# Reshaping a nanobody against Endonuclease III

Target, bacterial Endonuclease III: MPSPKYPSTVWDVAAALQNRYRDFNHYNLKNPLDELLFIICSTKTGEASYRSTFRSLKETFPTHYQIAEAPAEYIARPIVSGGLSNQKAKSIRELLDIIVEKFGEPTLKPLRKMGDEEAEAFLLSLPGVGKKVARCVLMYSLGRQVFPVDTHCWRIARRLGWVRPTQKDKHCAPRDMDRLQSKIPPELRYSLHVNMISLGREICTPTAPRCDECPVSTWCPKINAH

Starting nanobody, numbered sequentially along the chain: QVQLVESGGGPVEAGGSLRLSCAASGRTSSILRMAWFRQAPGKEREFLSVLYWRFNVASIADSVKGRFTMSRDPAKITVYLQMNGLKPEDTAVYYCAAIQEFSPGPLDSPEQWSDWGQGTQVTVSS

A model of the two together, with the target as the first chain:
């Protein structure tokens, strides 16, 4: 197999971000089905609402068996404050039916015995589950050394010169997510993921990034940052 | 409607065992959950266990965990409560319950359950 080629700055950037942000994250649910449900409830939801929306769902359905029995309209009720509640409830209903059909119960614990590729493939087969969501479940709940790519991670990696977009302007396509993951040593993926989100929210914002305050400015070519 | 008939109650000595049965009949195809409750004299009905029919998974209340288990025979549309290590404080009327329509309320609330059996008496002597 060819040796991986990592950006020359990847270790210095990871260390500086860890010193600044300390691997803090808001999304560390140990149960992988809870993590998946949390992510679905959080979609297109303001930061002030997404924790309370998921808490409301868990209070209404204390066990996964109860939510797996529920018609979509009952699932929608506790998550109405998070927006798109009917769409989210339909997605939850459909994915739970697939999970129960595959494993006999509403659980993702069997993923613990799968390799990363097999587990990712199963999660991707669920309706509404893309590569970023699948990797969030794998990383946060199953401790897998994968790299979920959200808009912050994509923006920062482009500005650092670690990746070039396949389409000049904008989107992180699924192939781009694989390409960026391959640029990051497996052992750094968790730390870089959570700390890039913090950096992207605080300093390396979409418009007018504060590069003079950025802890990785020394190593950053600031490609298309301005 | 679903009709529920409990059986298997009776007198038993402390430390003994009993197996209760609850046979369901009528429109059984829509059963979502079946449960066991009990009611001691002067007390409210106490939740003991639930079986989620679709998944064949039972959950047992903490007060009787380790002593009671719940199971089913799907061919007979019957649930069982196996009670081991019985104590005088287990003396009660034991009720089977079923839900056919989804209800989001608490499992231990008797009003959440649409169908009930007549009950079977269990008397544990010291």

All structures and outcomes here are computed predictions, untested by experiment.

## The CDR loops around the target's Glu69

Design 1: what does L32I+Y52P+L107I do to the starting template?

Prediction: affinity falls steeply, and the nanobody can no longer be placed reliably. In the template, CDR2's Tyr52 rests against target Tyr65, Gln66 and Glu69, while Leu32 (CDR1) and Leu107 (CDR3) only graze the target. Proline removes the aromatic ring and constrains the backbone, making it a plausible but unproven cause.

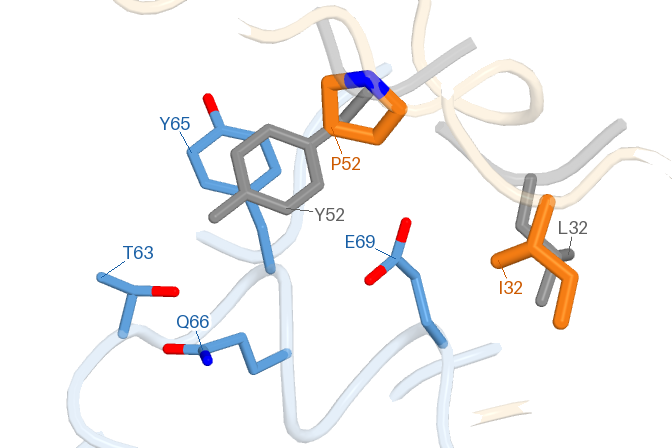
Y52P and L32I near target Tyr65, Gln66 and Glu69, with old side chains in gray, new ones in orange and target residues in blue. Throughout, dashed lines are the polar contacts of just the one model drawn; only those that persist from model to model count as bonds in the text.

Design 2: how does L32H+F102M+L107Y fare?

Prediction: it is far inferior by the score, with no dependable binding mode. CDR3's Phe102 normally lies against target Phe61, Glu69, Ala70, Pro71 and Tyr74. Flexible methionine may fill this largely nonpolar patch less well than a flat ring, though the two leucine replacements could also matter.

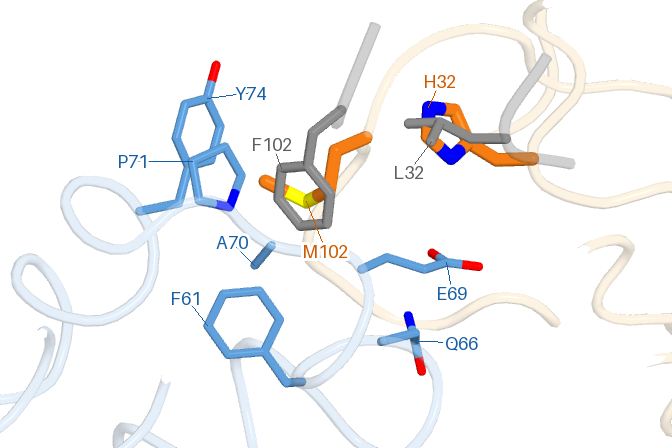
F102M and L32H, with target Phe61, Glu69, Pro71 and Tyr74.

Design 3: what follows from R33Y+Y52W+P104D?

Prediction: the combination is severely damaging and leaves the complex uncertain. Tyrosine cannot reproduce the salt bridge from CDR1's Arg33 to target Glu69. Tryptophan adds bulk, and aspartate puts a charge where CDR3's Pro104 leaned on target Tyr74. Any of these could contribute.

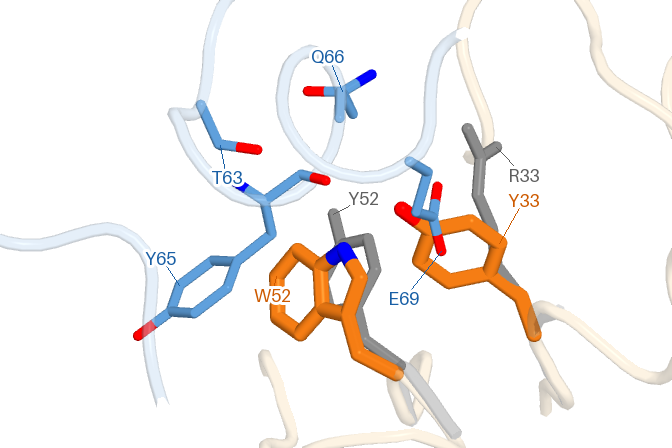
Y52W and R33Y overlaid on the template's pose, beside target Tyr65, Gln66 and Glu69.

Design 4: what about Y52L+Q100T+W113F?

Prediction: the set is neutral, and the template stays. Leu52 keeps contact with target Tyr65 and Glu69 but loses Gln66, and the binder's Arg33 no longer packs against Glu69. CDR3 positions 100 and 113 make no lasting contact before or after. Position 52 apparently can manage without a ring.

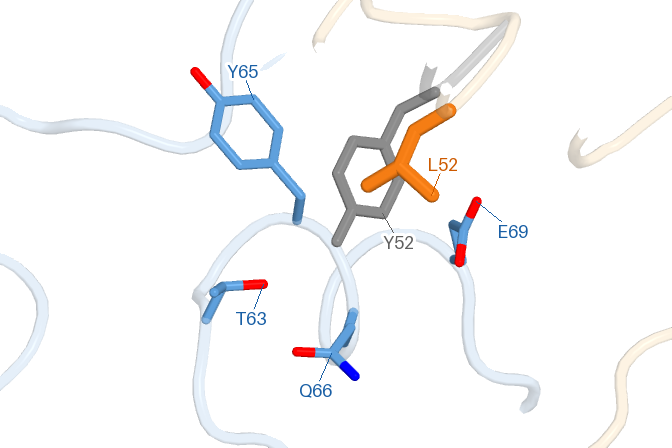
Y52L beside target Thr63, Tyr65, Gln66 and Glu69.

## CDR2 and its neighbors near the target's Tyr65

Design 5: where does L32V+V57F+G105N lead?

Prediction: affinity falls. CDR2's Phe57 meets target Tyr65 as valine did, and Val32 still only brushes target Glu69. In CDR3, Asn105 loses glycine's faint touch on target Gln66. These small contact changes do not clearly explain the decline.

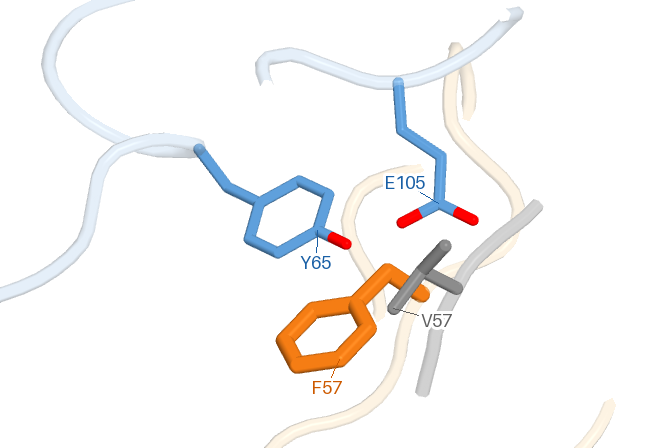
V57F with target Tyr65 and Glu105.

Design 6: how does Y52M+F102W compare with the template?

Prediction: it is about level by the score and is not kept. Met52 reaches the same target residues as tyrosine, while Trp102 covers the old patch except for target Phe61. Packing against target Glu69 shifts from the binder's Arg33 to its Leu32. Both substituted sites seem to accept another sizeable hydrophobic side chain.

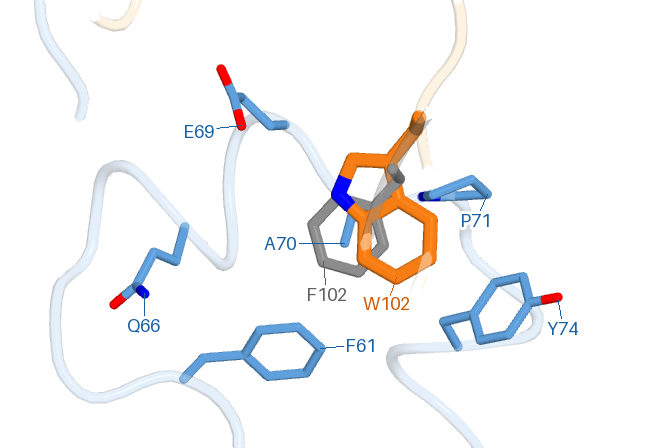
F102W among target Phe61, Glu69, Ala70, Pro71 and Tyr74.

Design 7: what is the effect of L32G+R54Y+F55Y?

Prediction: it is strongly deleterious, and no convincing complex emerges. In the template's CDR2, Arg54 forms a salt bridge with target Asp97, and Phe55 nestles among target Tyr65, Ala68, Val100 and Pro106. The design removes that charge, adds a hydroxyl at 55 and may loosen CDR1 with glycine. Their effects cannot be separated here.

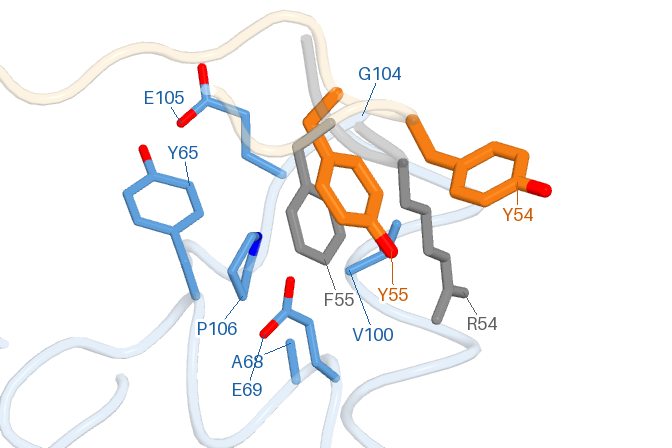
F55Y and R54Y superimposed on the template's pose, with target Tyr65, Ala68, Val100 and Pro106.

Design 8: what happens with F55W+V57I?

Prediction: affinity drops sharply, leaving no trustworthy placement. The binder's Phe55 and Val57 both lean on target Tyr65. Both replacements are hydrophobic but larger, so together they may fit poorly around that ring.

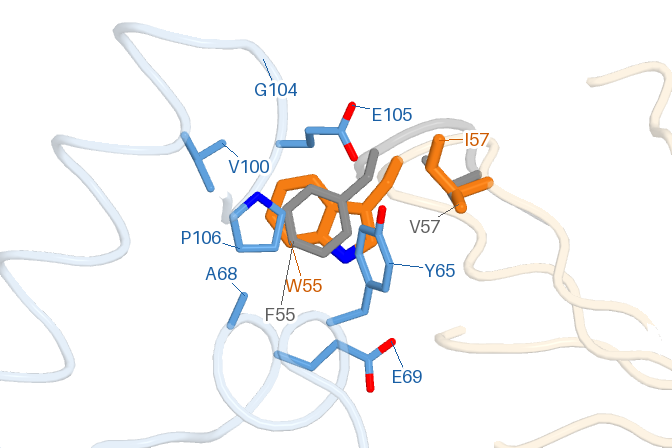
F55W and V57I near target Tyr65, Val100 and Pro106.

## The binder's arginines and nearby positions

Design 9: how does R33Y+R54L turn out?

Prediction: the pair is highly damaging, with no reliable bound arrangement. Removing Arg54 should ease repulsion from target Arg93, but the design gives up the salt bridges to target Glu69 and Asp97. At least one arginine seems important, or its replacement fits badly.

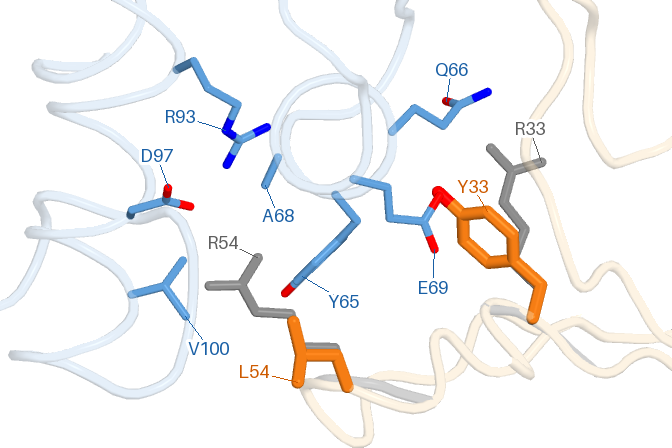
R54L and R33Y overlaid on the template's pose, with target Glu69, Arg93 and Asp97.

Design 10: and R33K+Y52H?

Prediction: by the score it is much inferior, and its position on the target is unclear. Lysine retains the charge that pairs with target Glu69 but lacks arginine's broad, flat hydrogen-bonding group. Histidine offers target Tyr65 a smaller, more polar ring. Keeping a positive charge at 33 is not sufficient in this pairing.

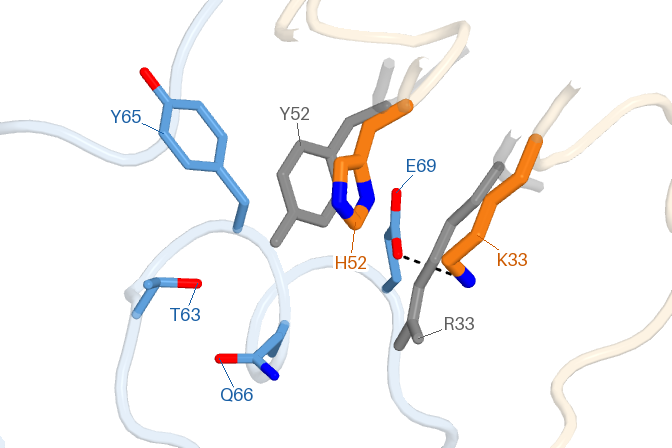
Y52H and R33K beside target Tyr65, Gln66 and Glu69.

Design 11: what comes of Y52W+R54Y+V57L?

Prediction: a large fall in affinity, without a credible complex. Two binder side chains touching target Tyr65 grow, and the bridge to target Asp97 is removed. Crowding, lost charge or both could be responsible.

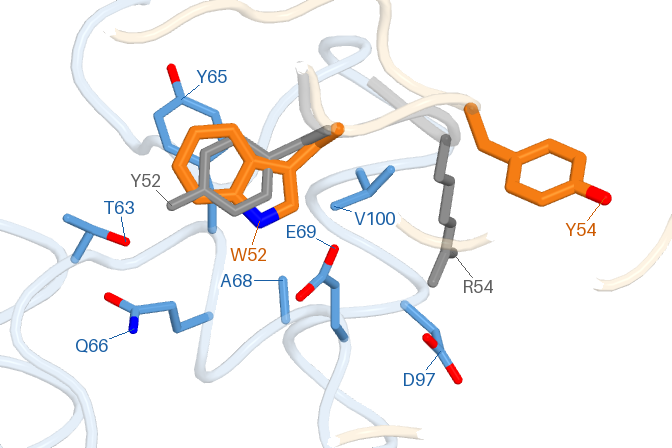
Y52W and R54Y laid over the template's pose, near target Tyr65, Glu69 and Asp97.

## CDR3 and the CDR2 rings

Design 12: what does I99L+D108S do?

Prediction: affinity rises, and this becomes the template. Neither CDR3 position holds a steady contact with the target, before or after. In this template, however, Tyr52 hydrogen-bonds to target Thr63, Phe55 also reaches target Glu105, and the binder's Gly105 backbone hydrogen-bonds to target Thr60 and Gln66. The pair may act indirectly by changing how the loops sit.

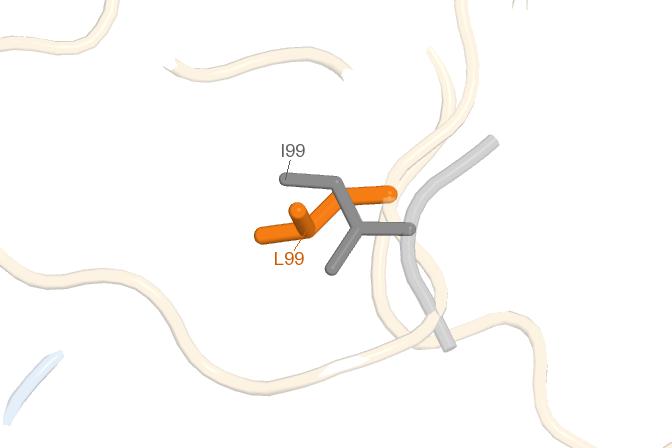
I99L, with no target residue near enough to draw.

Design 13: how does Y52T+F55H+V57L fare?

Prediction: it is very deleterious, and the binding mode becomes uncertain. All three positions border target Tyr65. Threonine probably cannot span Tyr52's contacts, and histidine may be too polar for target Val100 and Pro106, although no substitution is tested alone.

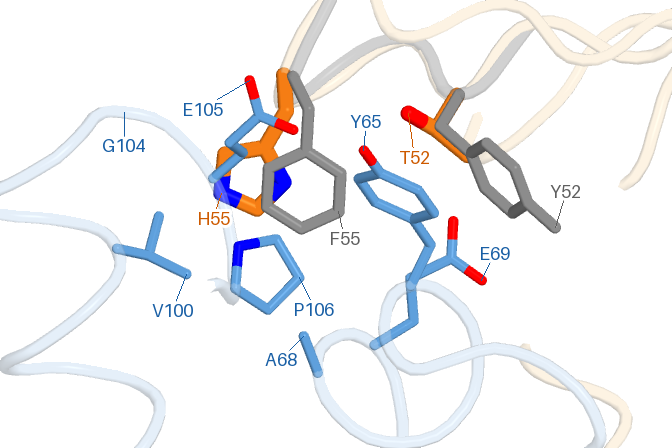
F55H and Y52T superimposed on the template's pose, with target Tyr65, Glu69, Val100 and Pro106.

Design 14: what about Y52F+G105Q?

Prediction: the pair is beneficial and is carried forward. Phe52 keeps the packing against target Tyr65, Gln66 and Glu69 but loses the hydrogen bond to Thr63. The binder's Gln105 has no persistent contact, so glycine's backbone bonds disappear too. The contacts do not explain the gain, but those bonds appear dispensable.

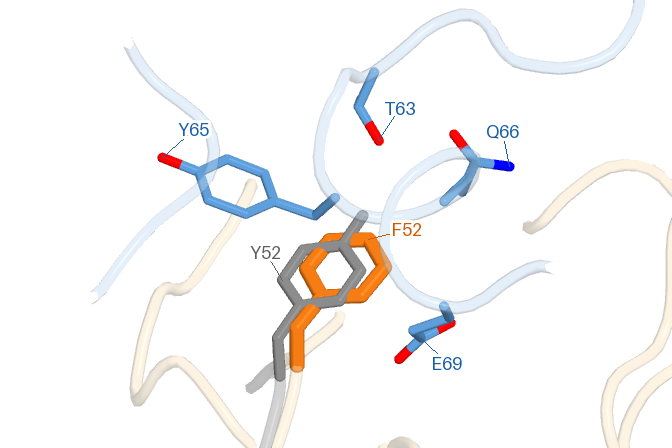
Y52F beside target Thr63, Tyr65, Gln66 and Glu69.

Design 15: where does Q100T+E111D lead?

Prediction: affinity is essentially unchanged, so the template stands. Both substitutions shorten CDR3 side chains while preserving their polar or acidic character, and neither position engages the target steadily in either form.

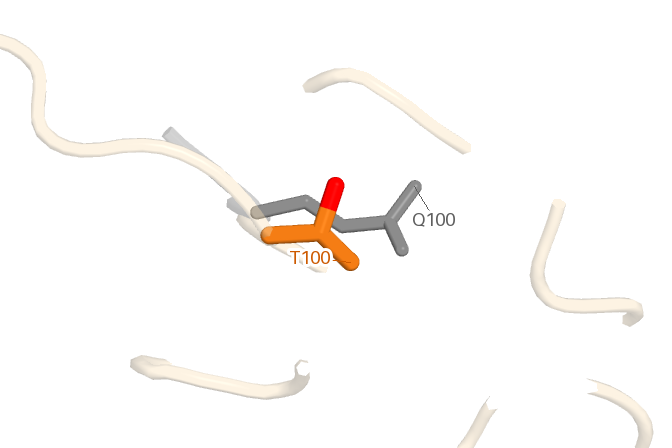
Q100T, with no target residue within drawing range.

Design 16: what is the effect of F55Y+S114G?

Prediction: it is tolerated, with no clear gain, and is not adopted. Tyr55 retains target Tyr65, Val100, Glu105 and Pro106 but loses Ala68. CDR3 position 114 makes no stable contact either way. This suggests that design 7 suffers from its other substitutions, although the templates differ.

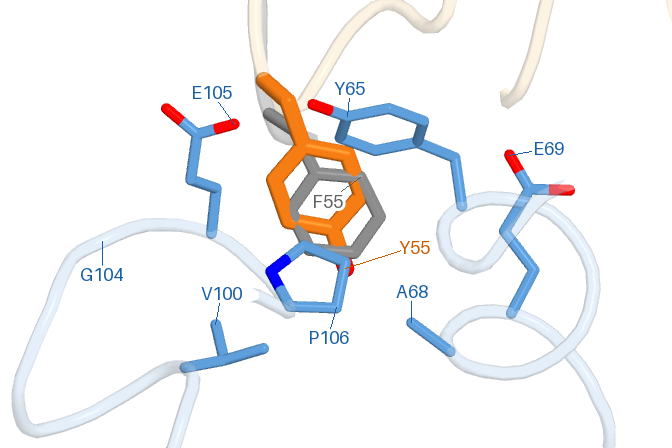
F55Y with target Tyr65, Ala68, Val100 and Pro106.

Design 17: how does F55Y+E111D+W113F compare?

Prediction: it is superior by the score and becomes the template. Tyr55 again loses target Ala68 while keeping its other partners, and CDR3 positions 111 and 113 remain without steady contacts. Each substitution has already appeared in a neutral design, so the gain may depend on the combination. The contacts offer no explanation.

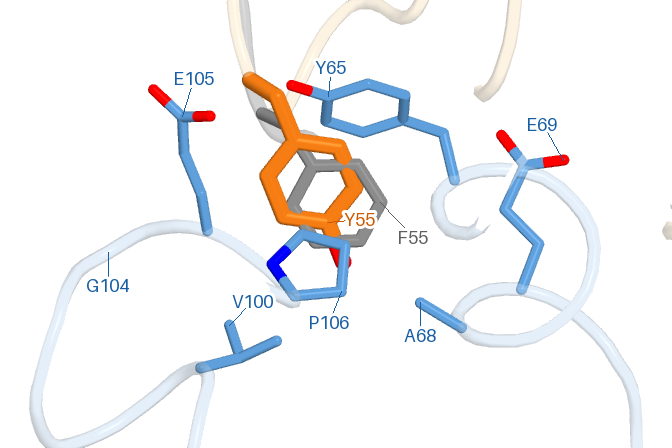
F55Y among target Tyr65, Val100, Glu105 and Pro106.

## The whole interface

Design 17 is the best overall, far superior to the start by the score and with a confidently predicted interface. It carries Y52F+F55Y+I99L+G105Q+D108S+E111D+W113F.

Final sequence: QVQLVESGGGPVEAGGSLRLSCAASGRTSSILRMAWFRQAPGKEREFLSVLFWRYNVASIADSVKGRFTMSRDPAKITVYLQMNGLKPEDTAVYYCAALQEFSPQPLSSPDQFSDWGQGTQVTVSS

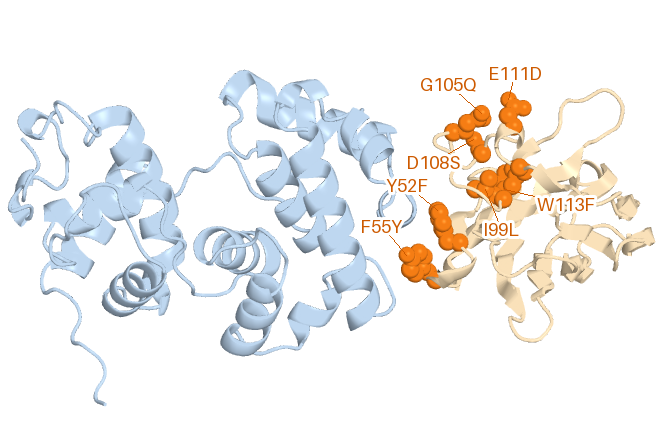
The final complex, with the target in pale blue, the binder in pale orange and side chains that differ from the start as orange spheres.

The predictions favor a binder that surrounds target Tyr65 with well-sized hydrophobic groups. Position 52 suits phenylalanine or tyrosine, with leucine and methionine tolerated in combinations. Position 55 suits phenylalanine or tyrosine against target Val100 and Pro106, and 57 fares best as valine. The binder's Arg33 supplies the salt bridge to target Glu69. In CDR3, an aromatic ring at 102 covers target Ala70, Pro71 and Tyr74, supported by Pro104 against Tyr74 and Leu107 against target Gln66.

The predictions disfavor designs that replace Arg33, enlarge Val57, put tryptophan or histidine at 52 or 55, or put proline or threonine at 52. Designs replacing Arg54 also fare badly, although it is not among the final contacts. All these warnings come from combined substitutions. Every predicted gain preserves the main packing groups while also changing CDR3 residues that end up without steady target contacts, so such positions are worth exploring.